# Editing a minibinder against a Streptomyces SnoaL-like protein

The target was a SnoaL-like domain-containing protein from Streptomyces.

Target sequence: MTEHPTPLHTLYGRWLEDLWNGDPSVAAEIVSPDFVGHWPDHEVHGPDGLAAAVRETHAMFDGVSFTLAVGPLVDGDMVAGRWIGSGKSRQGTARFIGNDILRARDGLFTEYWVATVVLP

Starting minibinder: SMELTEKEKDSIVEDAIEFAKKFVRELGTSFPRALSMSLTFLRTLAVVVMSQKFGNATPEEFEKALEKEMKILKKRFLKKYKKFEKEEKKRRGL

Folding the sequences together gives this model.
Amino acid sequence: MTEHPTPLHTLYGRWLEDLWNGDPSVAAEIVSPDFVGHWPDHEVHGPDGLAAAVRETHAMFDGVSFTLAVGPLVDGDMVAGRWIGSGKSRQGTARFIGNDILRARDGLFTEYWVATVVLP
Amino acid sequence: SMELTEKEKDSIVEDAIEFAKKFVRELGTSFPRALSMSLTFLRTLAVVVMSQKFGNATPEEFEKALEKEMKILKKRFLKKYKKFEKEEKKRRGL
Repeated sequence: MTEHPTPLHTLYGRWLEDLWNGDPSVAAEIVSPDFVGHWPDHEVHGPDGLAAAVRETHAMFDGVSFTLAVGPLVDGDMVAGRWIGSGKSRQGTARFIGNDILRARDGLFTEYWVATVVLP
Repeated sequence: SMELTEKEKDSIVEDAIEFAKKFVRELGTSFPRALSMSLTFLRTLAVVVMSQKFGNATPEEFEKALEKEMKILKKRFLKKYKKFEKEEKKRRGL
């Protein structure tokens, strides 16, 4: 049972709702200039790189959305969350799951690891 | 058997190619990154179509069928992507 949100609980909320479900341009408010994001096959650097990744995701699917399924869990400067994603394509609705791991410093995320898979 | 029709394969490949073109031309995505993202998108589309058709398959049956279909889809997509990349570089003088 979560009694009070911490700053990192709040920051993860912005990561999911304001950025991934919202406006890519807010990336610089959420991640540091030295941010590195680790996808399974590539890296994303800085707020501009992250904003581009979000725009690419939004362009891939119509009406893309991410819903928190587990967490966020916060321990020190680390945050973990599990999400369910969906988006429409011309072939039908795609569904995804993923796990986020994030490191924070000075109220901003500095590093991100994501594992994701498309669901049947 | 759990196979996509030729029409379904063509449609999936064409959607992935349109996605790749959009990324390179409209978003300025590099060719290696656009290729990687488009292959992920290709797999996603295949799962969407196959899951609609083969809902009673076990996870093991589905994964085996998907792997088989993906070999065909990737080969066709890569052929079209390489043609697009060559033509696009020529237009840009690269």

All structures and binding effects described here were computed, and none were measured.

## 1. T44I

With T44I, computed binding went up. On the binder's second helix, both threonine and isoleucine lay against the target's F61, F96 and V118. Losing a hydroxyl and gaining carbon probably suited this oily patch. The variant became the working design.

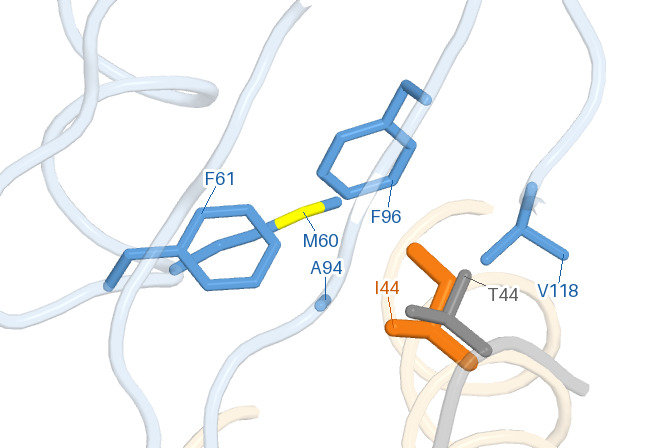
T44I near target M60, F61, A94, F96 and V118, with the old side chain gray, the new one orange and target residues blue. The close-ups each come from a single predicted structure, whose polar contacts are dashed; some don't hold up in repeat predictions, and the text doesn't count them.

## 2. E18Y + L27N

E18Y + L27N was a poorer predicted binder and was dropped. In the first helix, E18 had formed a salt bridge with target R90, while neutral tyrosine found no lasting partner. L27 had rested on target E56, which asparagine only grazed. Either loss could have mattered.

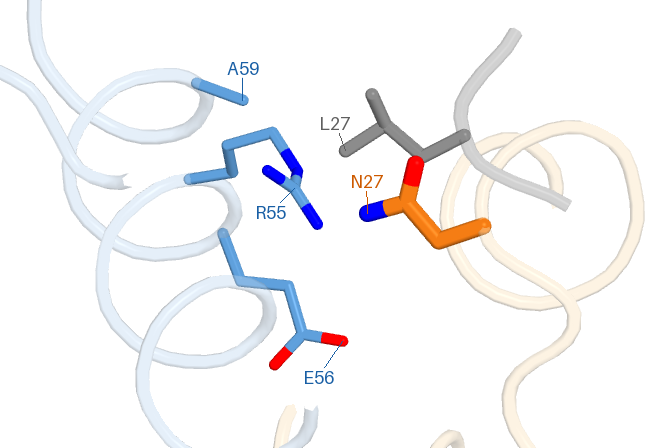
L27N beside target R55, E56 and A59.

## 3. S11R + V47A

The predicted effect of S11R + V47A was strongly negative. Binder S11 had hydrogen-bonded to target Q91, and V47 had leaned on target V118. Arginine might have crowded the first site, or alanine underfilled the second, but the variant could not be placed reliably on the target. It was discarded.

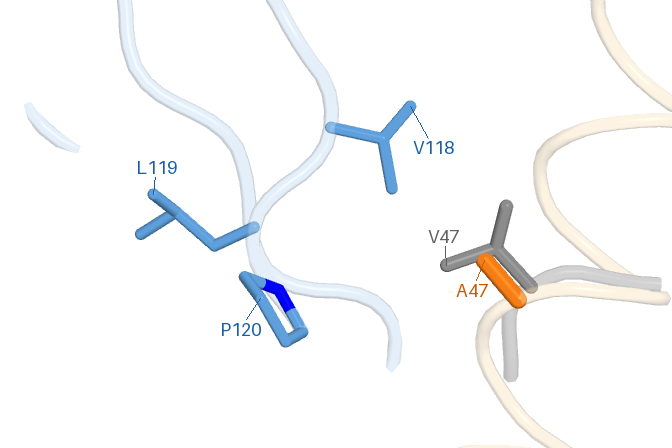
V47A near target V118, L119 and P120.

## 4. V49Y + S51D

For V49Y + S51D, computed binding went down sharply, so neither edit was kept. These second-helix positions had touched target Q91 and P120, respectively. Added bulk beside Q91 or negative charge near the target's C-terminus might have been unwelcome, though the modelled complex was too uncertain to tell.

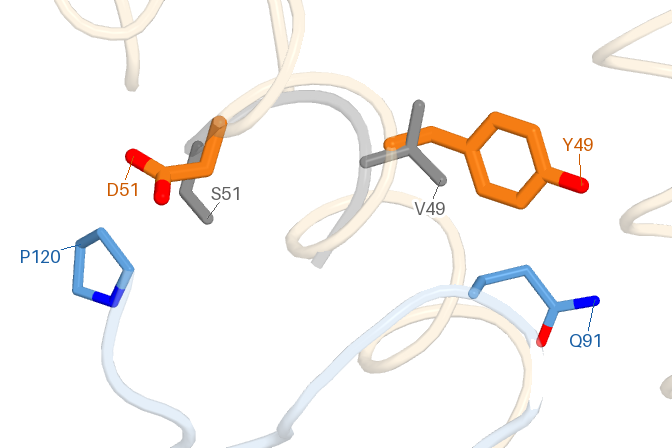
V49Y and S51D with target Q91 and P120.

## 5. R33K + L45V

R33K + L45V was expected to be a weaker binder and was set aside. Lysine preserved R33's salt bridge to target E56 but lost its packing and hydrogen bond with target H42, perhaps for lack of arginine's broad, flat tip. The shorter V45 still reached target Q91. A new hydrogen bond from binder K22 to the backbone of target A59 evidently did not compensate.

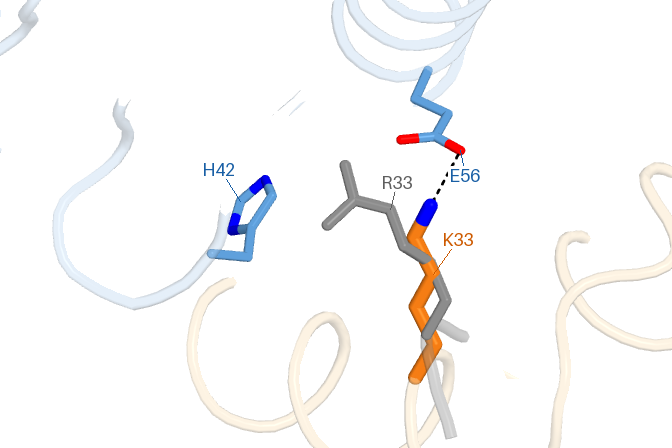
R33K next to target H42 and E56.

## 6. F19W + V49H

F19W + V49H made a much poorer predicted binder, and the working design stayed unchanged. Tryptophan sat on target M60 as phenylalanine had, and H49 replaced valine's packing against target Q91 with a hydrogen bond. These contacts offered no clear explanation, although both replacements were bulkier.

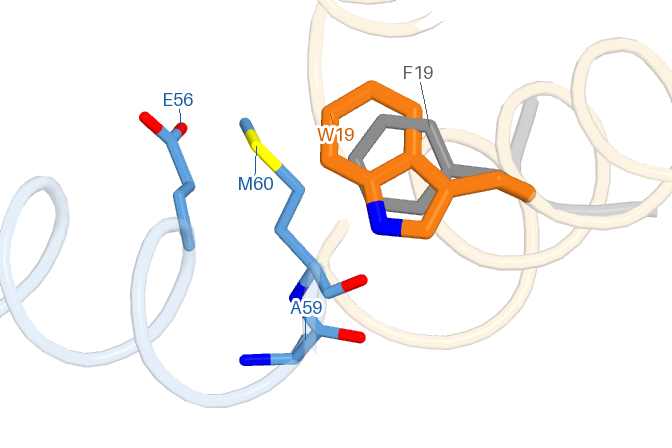
F19W alongside target E56, A59 and M60.

## 7. D15L + F19Y

Computed binding went down steeply with D15L + F19Y, and the pair was dropped. Leucine still touched target R90, but could form neither aspartate's salt bridge to it nor its hydrogen bond to target Q91. Binder S11 also let go of Q91, and F23 of target E56. Y19 kept contact with target M60 and added A59, so the lost polar network seemed the likelier cause.

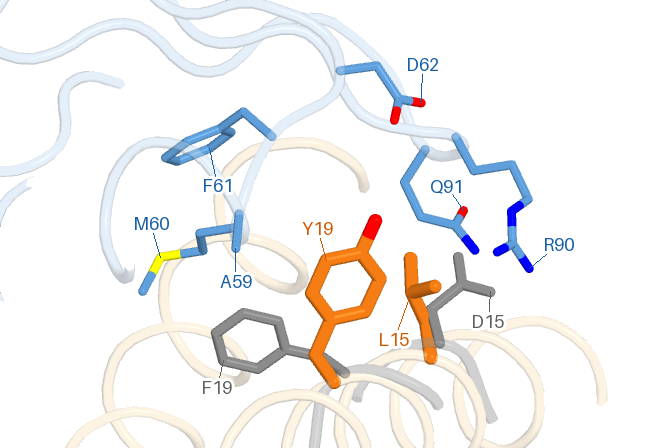
D15L and F19Y with target A59, M60, F61, D62, R90 and Q91.

## 8. F23L + K64E

The predicted effect of F23L + K64E was positive, and both edits entered the working design. Leucine took over phenylalanine's place against target E56, while binder K22 gained contact with target A59, and V47 with target P120. Position 64, in the third helix, had no persistent target contact with either charge. The smaller leucine may have let the binder settle better, but an indirect effect of K64E could not be excluded.

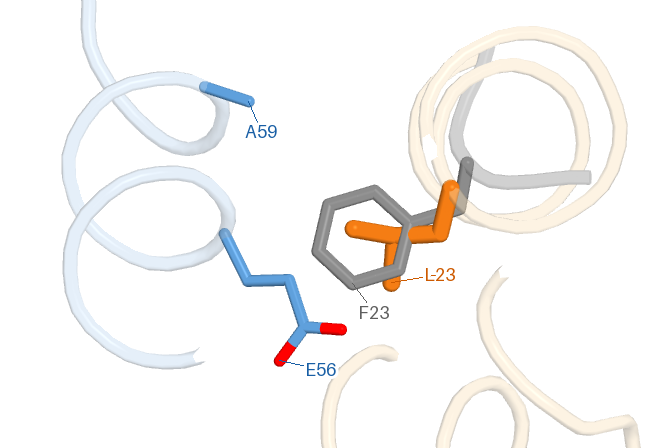
F23L near target E56 and A59.

## 9. I12M

I12M left computed binding essentially unchanged and was not adopted. Both side chains merely brushed target Q91 from the first helix. Binder V48 lost its packing on Q91, and Q52 its hydrogen bond to that residue's backbone, at no apparent net cost.

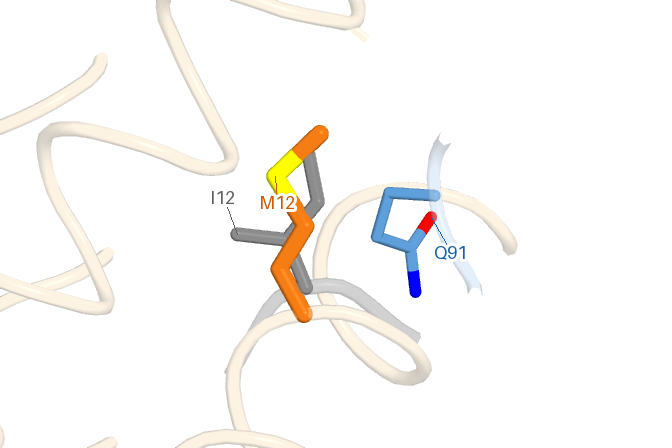
I12M beside target Q91.

## 10. M37Q + V47Q

The predicted effect of M37Q + V47Q was about neutral, and neither was retained. M37 had lain against target E56, whereas glutamine only skimmed the target's H42, E56 and M60. Q47 lost valine's contact with target P120 but stayed on V118 and hydrogen-bonded to its backbone. Gains and losses may have cancelled.

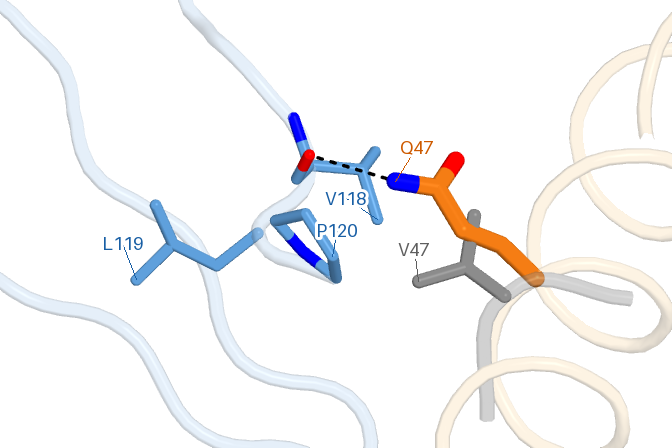
V47Q with target V118, L119 and P120.

## 11. M37K + S51H

M37K + S51H was expected to bind about as well as the working design, which stayed in place. Lysine preserved methionine's packing on target E56 and added a salt bridge, while histidine touched target P120 as serine had. The new charge pair may have offered little because binder R33 already engaged E56.

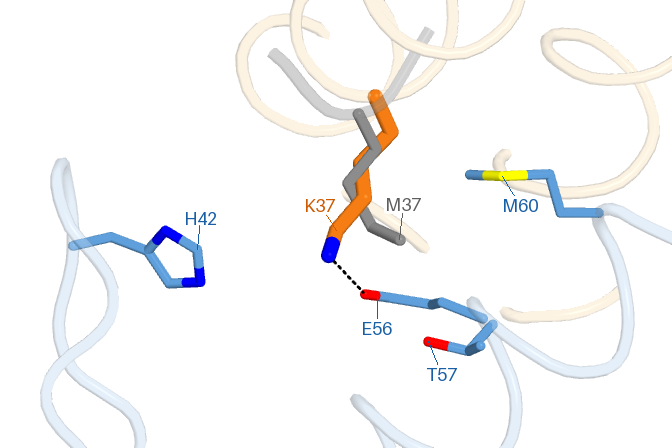
M37K among target H42, E56, T57 and M60.

## 12. K22L + V48S

With K22L + V48S, the design was expected to be a much weaker binder, and both edits were discarded. V48 had nestled against the target's Q91, G92 and A94; the small, polar serine made only faint contact in that region. L22 also largely lost lysine's hold on target A59. Binder I12 moved against Q91, but looser packing at the edited sites probably outweighed that.

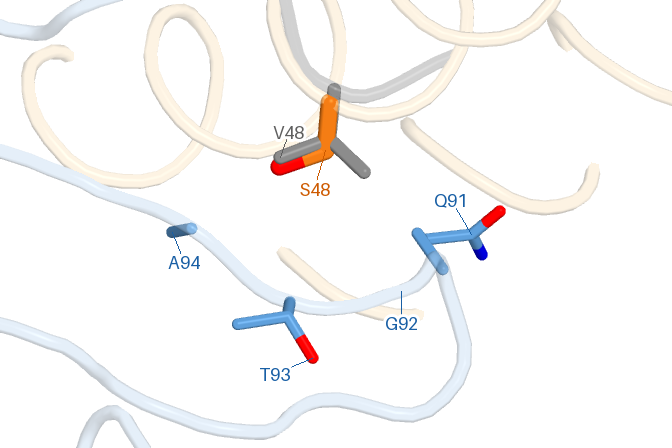
V48S near target Q91, G92, T93 and A94.

## 13. V47L + V49Y

V47L + V49Y had a large negative predicted effect and was not kept. L47 still met target V118 and P120, and Y49 still met Q91. Binder S11 gained a hydrogen bond to target R90 and V48 reached T93, while binder F62 came away from P120. The contacts did not settle the cause, but this was another steep drop with a ring at position 49, suggesting limited room there.

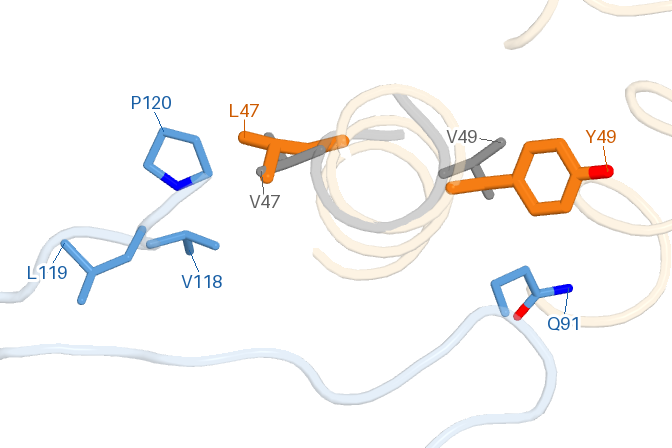
V47L and V49Y with target Q91, V118, L119 and P120.

## 14. F19Y + Q52K

Computed binding went up with F19Y + Q52K, which became the working design. Tyrosine kept the ring against target A59 and M60 and added a hydrogen bond to the backbone of E56. K52 bonded to the target's Q91 backbone as glutamine had. Binder L27 gained target R55, while R33 lost its hydrogen bond to H42 and V47 left P120.

The tyrosine hydroxyl was a plausible contributor, though neither edit was tested alone. In variant 7, F19Y had lacked this hydrogen bond and come with the loss of D15.

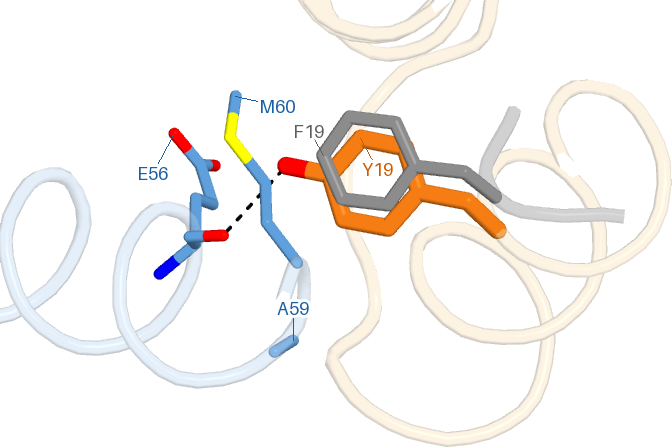
F19Y beside target E56, A59 and M60.

## 15. L23R + F41L

L23R + F41L was a far poorer predicted binder and was dropped. Arginine stayed against target E56 and added a salt bridge, and L41 still touched target M60. Binder R33 regained its hydrogen bond to H42 but stopped packing on E56, and E18 lost its bridge to target R90. Arginine may have displaced its neighbor, or leucine may have covered M60 less well than phenylalanine.

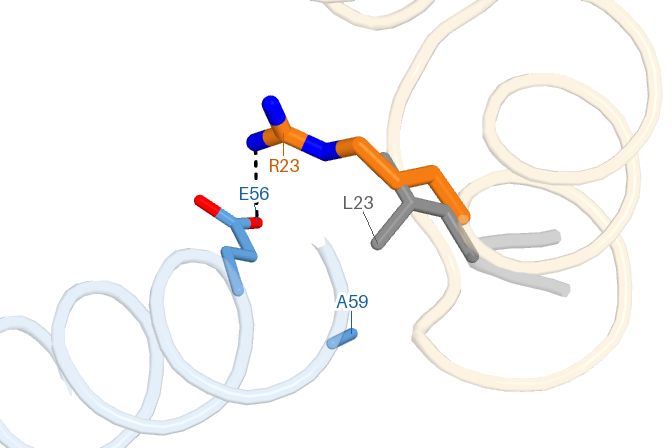
L23R with target E56 and A59.

## 16. Y19Q + M37V

The predicted effect of Y19Q + M37V was negative, so the working design stood. Q19 touched target M60 but lost A59 and the bond to the E56 backbone, and the short V37 scarcely reached E56. Binder K22 and T29 also released A59 and E56, respectively. A looser grip on this target helix probably outweighed new contacts from binder R33 to H42 and F41 to F61.

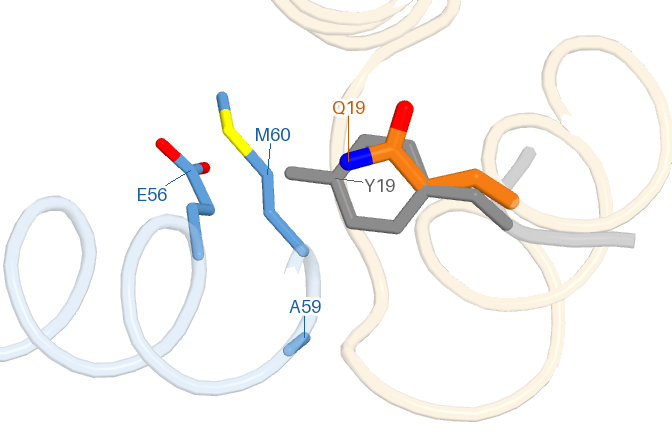
Y19Q near target E56, A59 and M60.

## 17. Y19F + L23E

With Y19F + L23E, computed binding went down sharply, and neither edit was kept. F19 remained on target A59 and M60 but had no hydroxyl for the E56 backbone. E23 traded leucine's packing on E56 for a salt bridge with target R55. Binder E18, K22 and L27 lost their contacts with R90, A59 and E56, respectively. Repulsion between E23 and the target's E56 may have compounded the missing hydrogen bond.

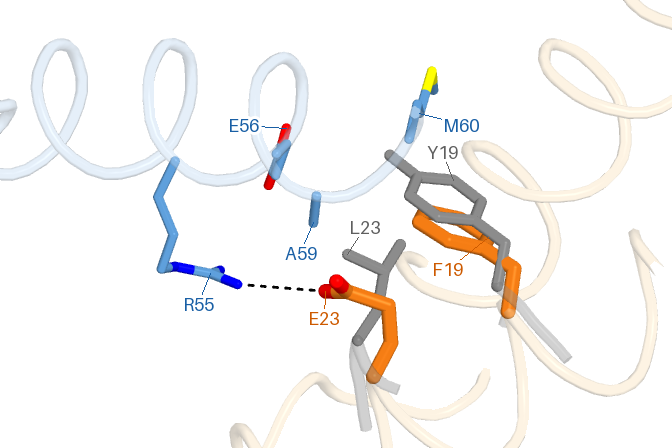
Y19F and L23E with target R55, E56, A59 and M60.

## The final design

The best design was variant 14, carrying F19Y + F23L + T44I + Q52K + K64E. It was expected to be a much stronger binder than the start, and its interface was modelled with confidence.

Final sequence: SMELTEKEKDSIVEDAIEYAKKLVRELGTSFPRALSMSLTFLRILAVVVMSKKFGNATPEEFEEALEKEMKILKKRFLKKYKKFEKEEKKRRGL

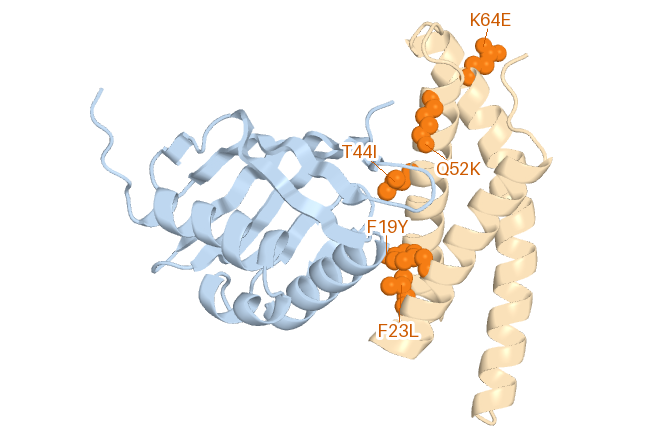
The whole final complex, with the target pale blue, the binder pale orange and side chains that differ from the start as orange spheres.

## What this target wants

The predictions favored a hydrophobic center, with binder I44 on the target's F61, F96 and V118, flanked by F41 on M60 and V48 on Q91, G92 and A94. Isoleucine at 44 was the only gain isolated by a single edit; advice on most other positions rests on paired edits.

Along the target's R55 to M60 helix, they favored tyrosine at binder position 19 for packing and a backbone hydrogen bond, leucine at 23 and 27, and arginine at 33 to pair with E56. At the target's R90 and Q91 loop, they favored polar partners: S11 for hydrogen bonding, and acidic D15 and E18 for the arginine. Binder positions 12, 37 and 51 tolerated some substitutions.

The predictions argued against rings at 49, charge at 23, very small side chains at 47 or 48, and removing the acids facing R90. An added salt bridge was not enough to raise computed binding in the variants tried.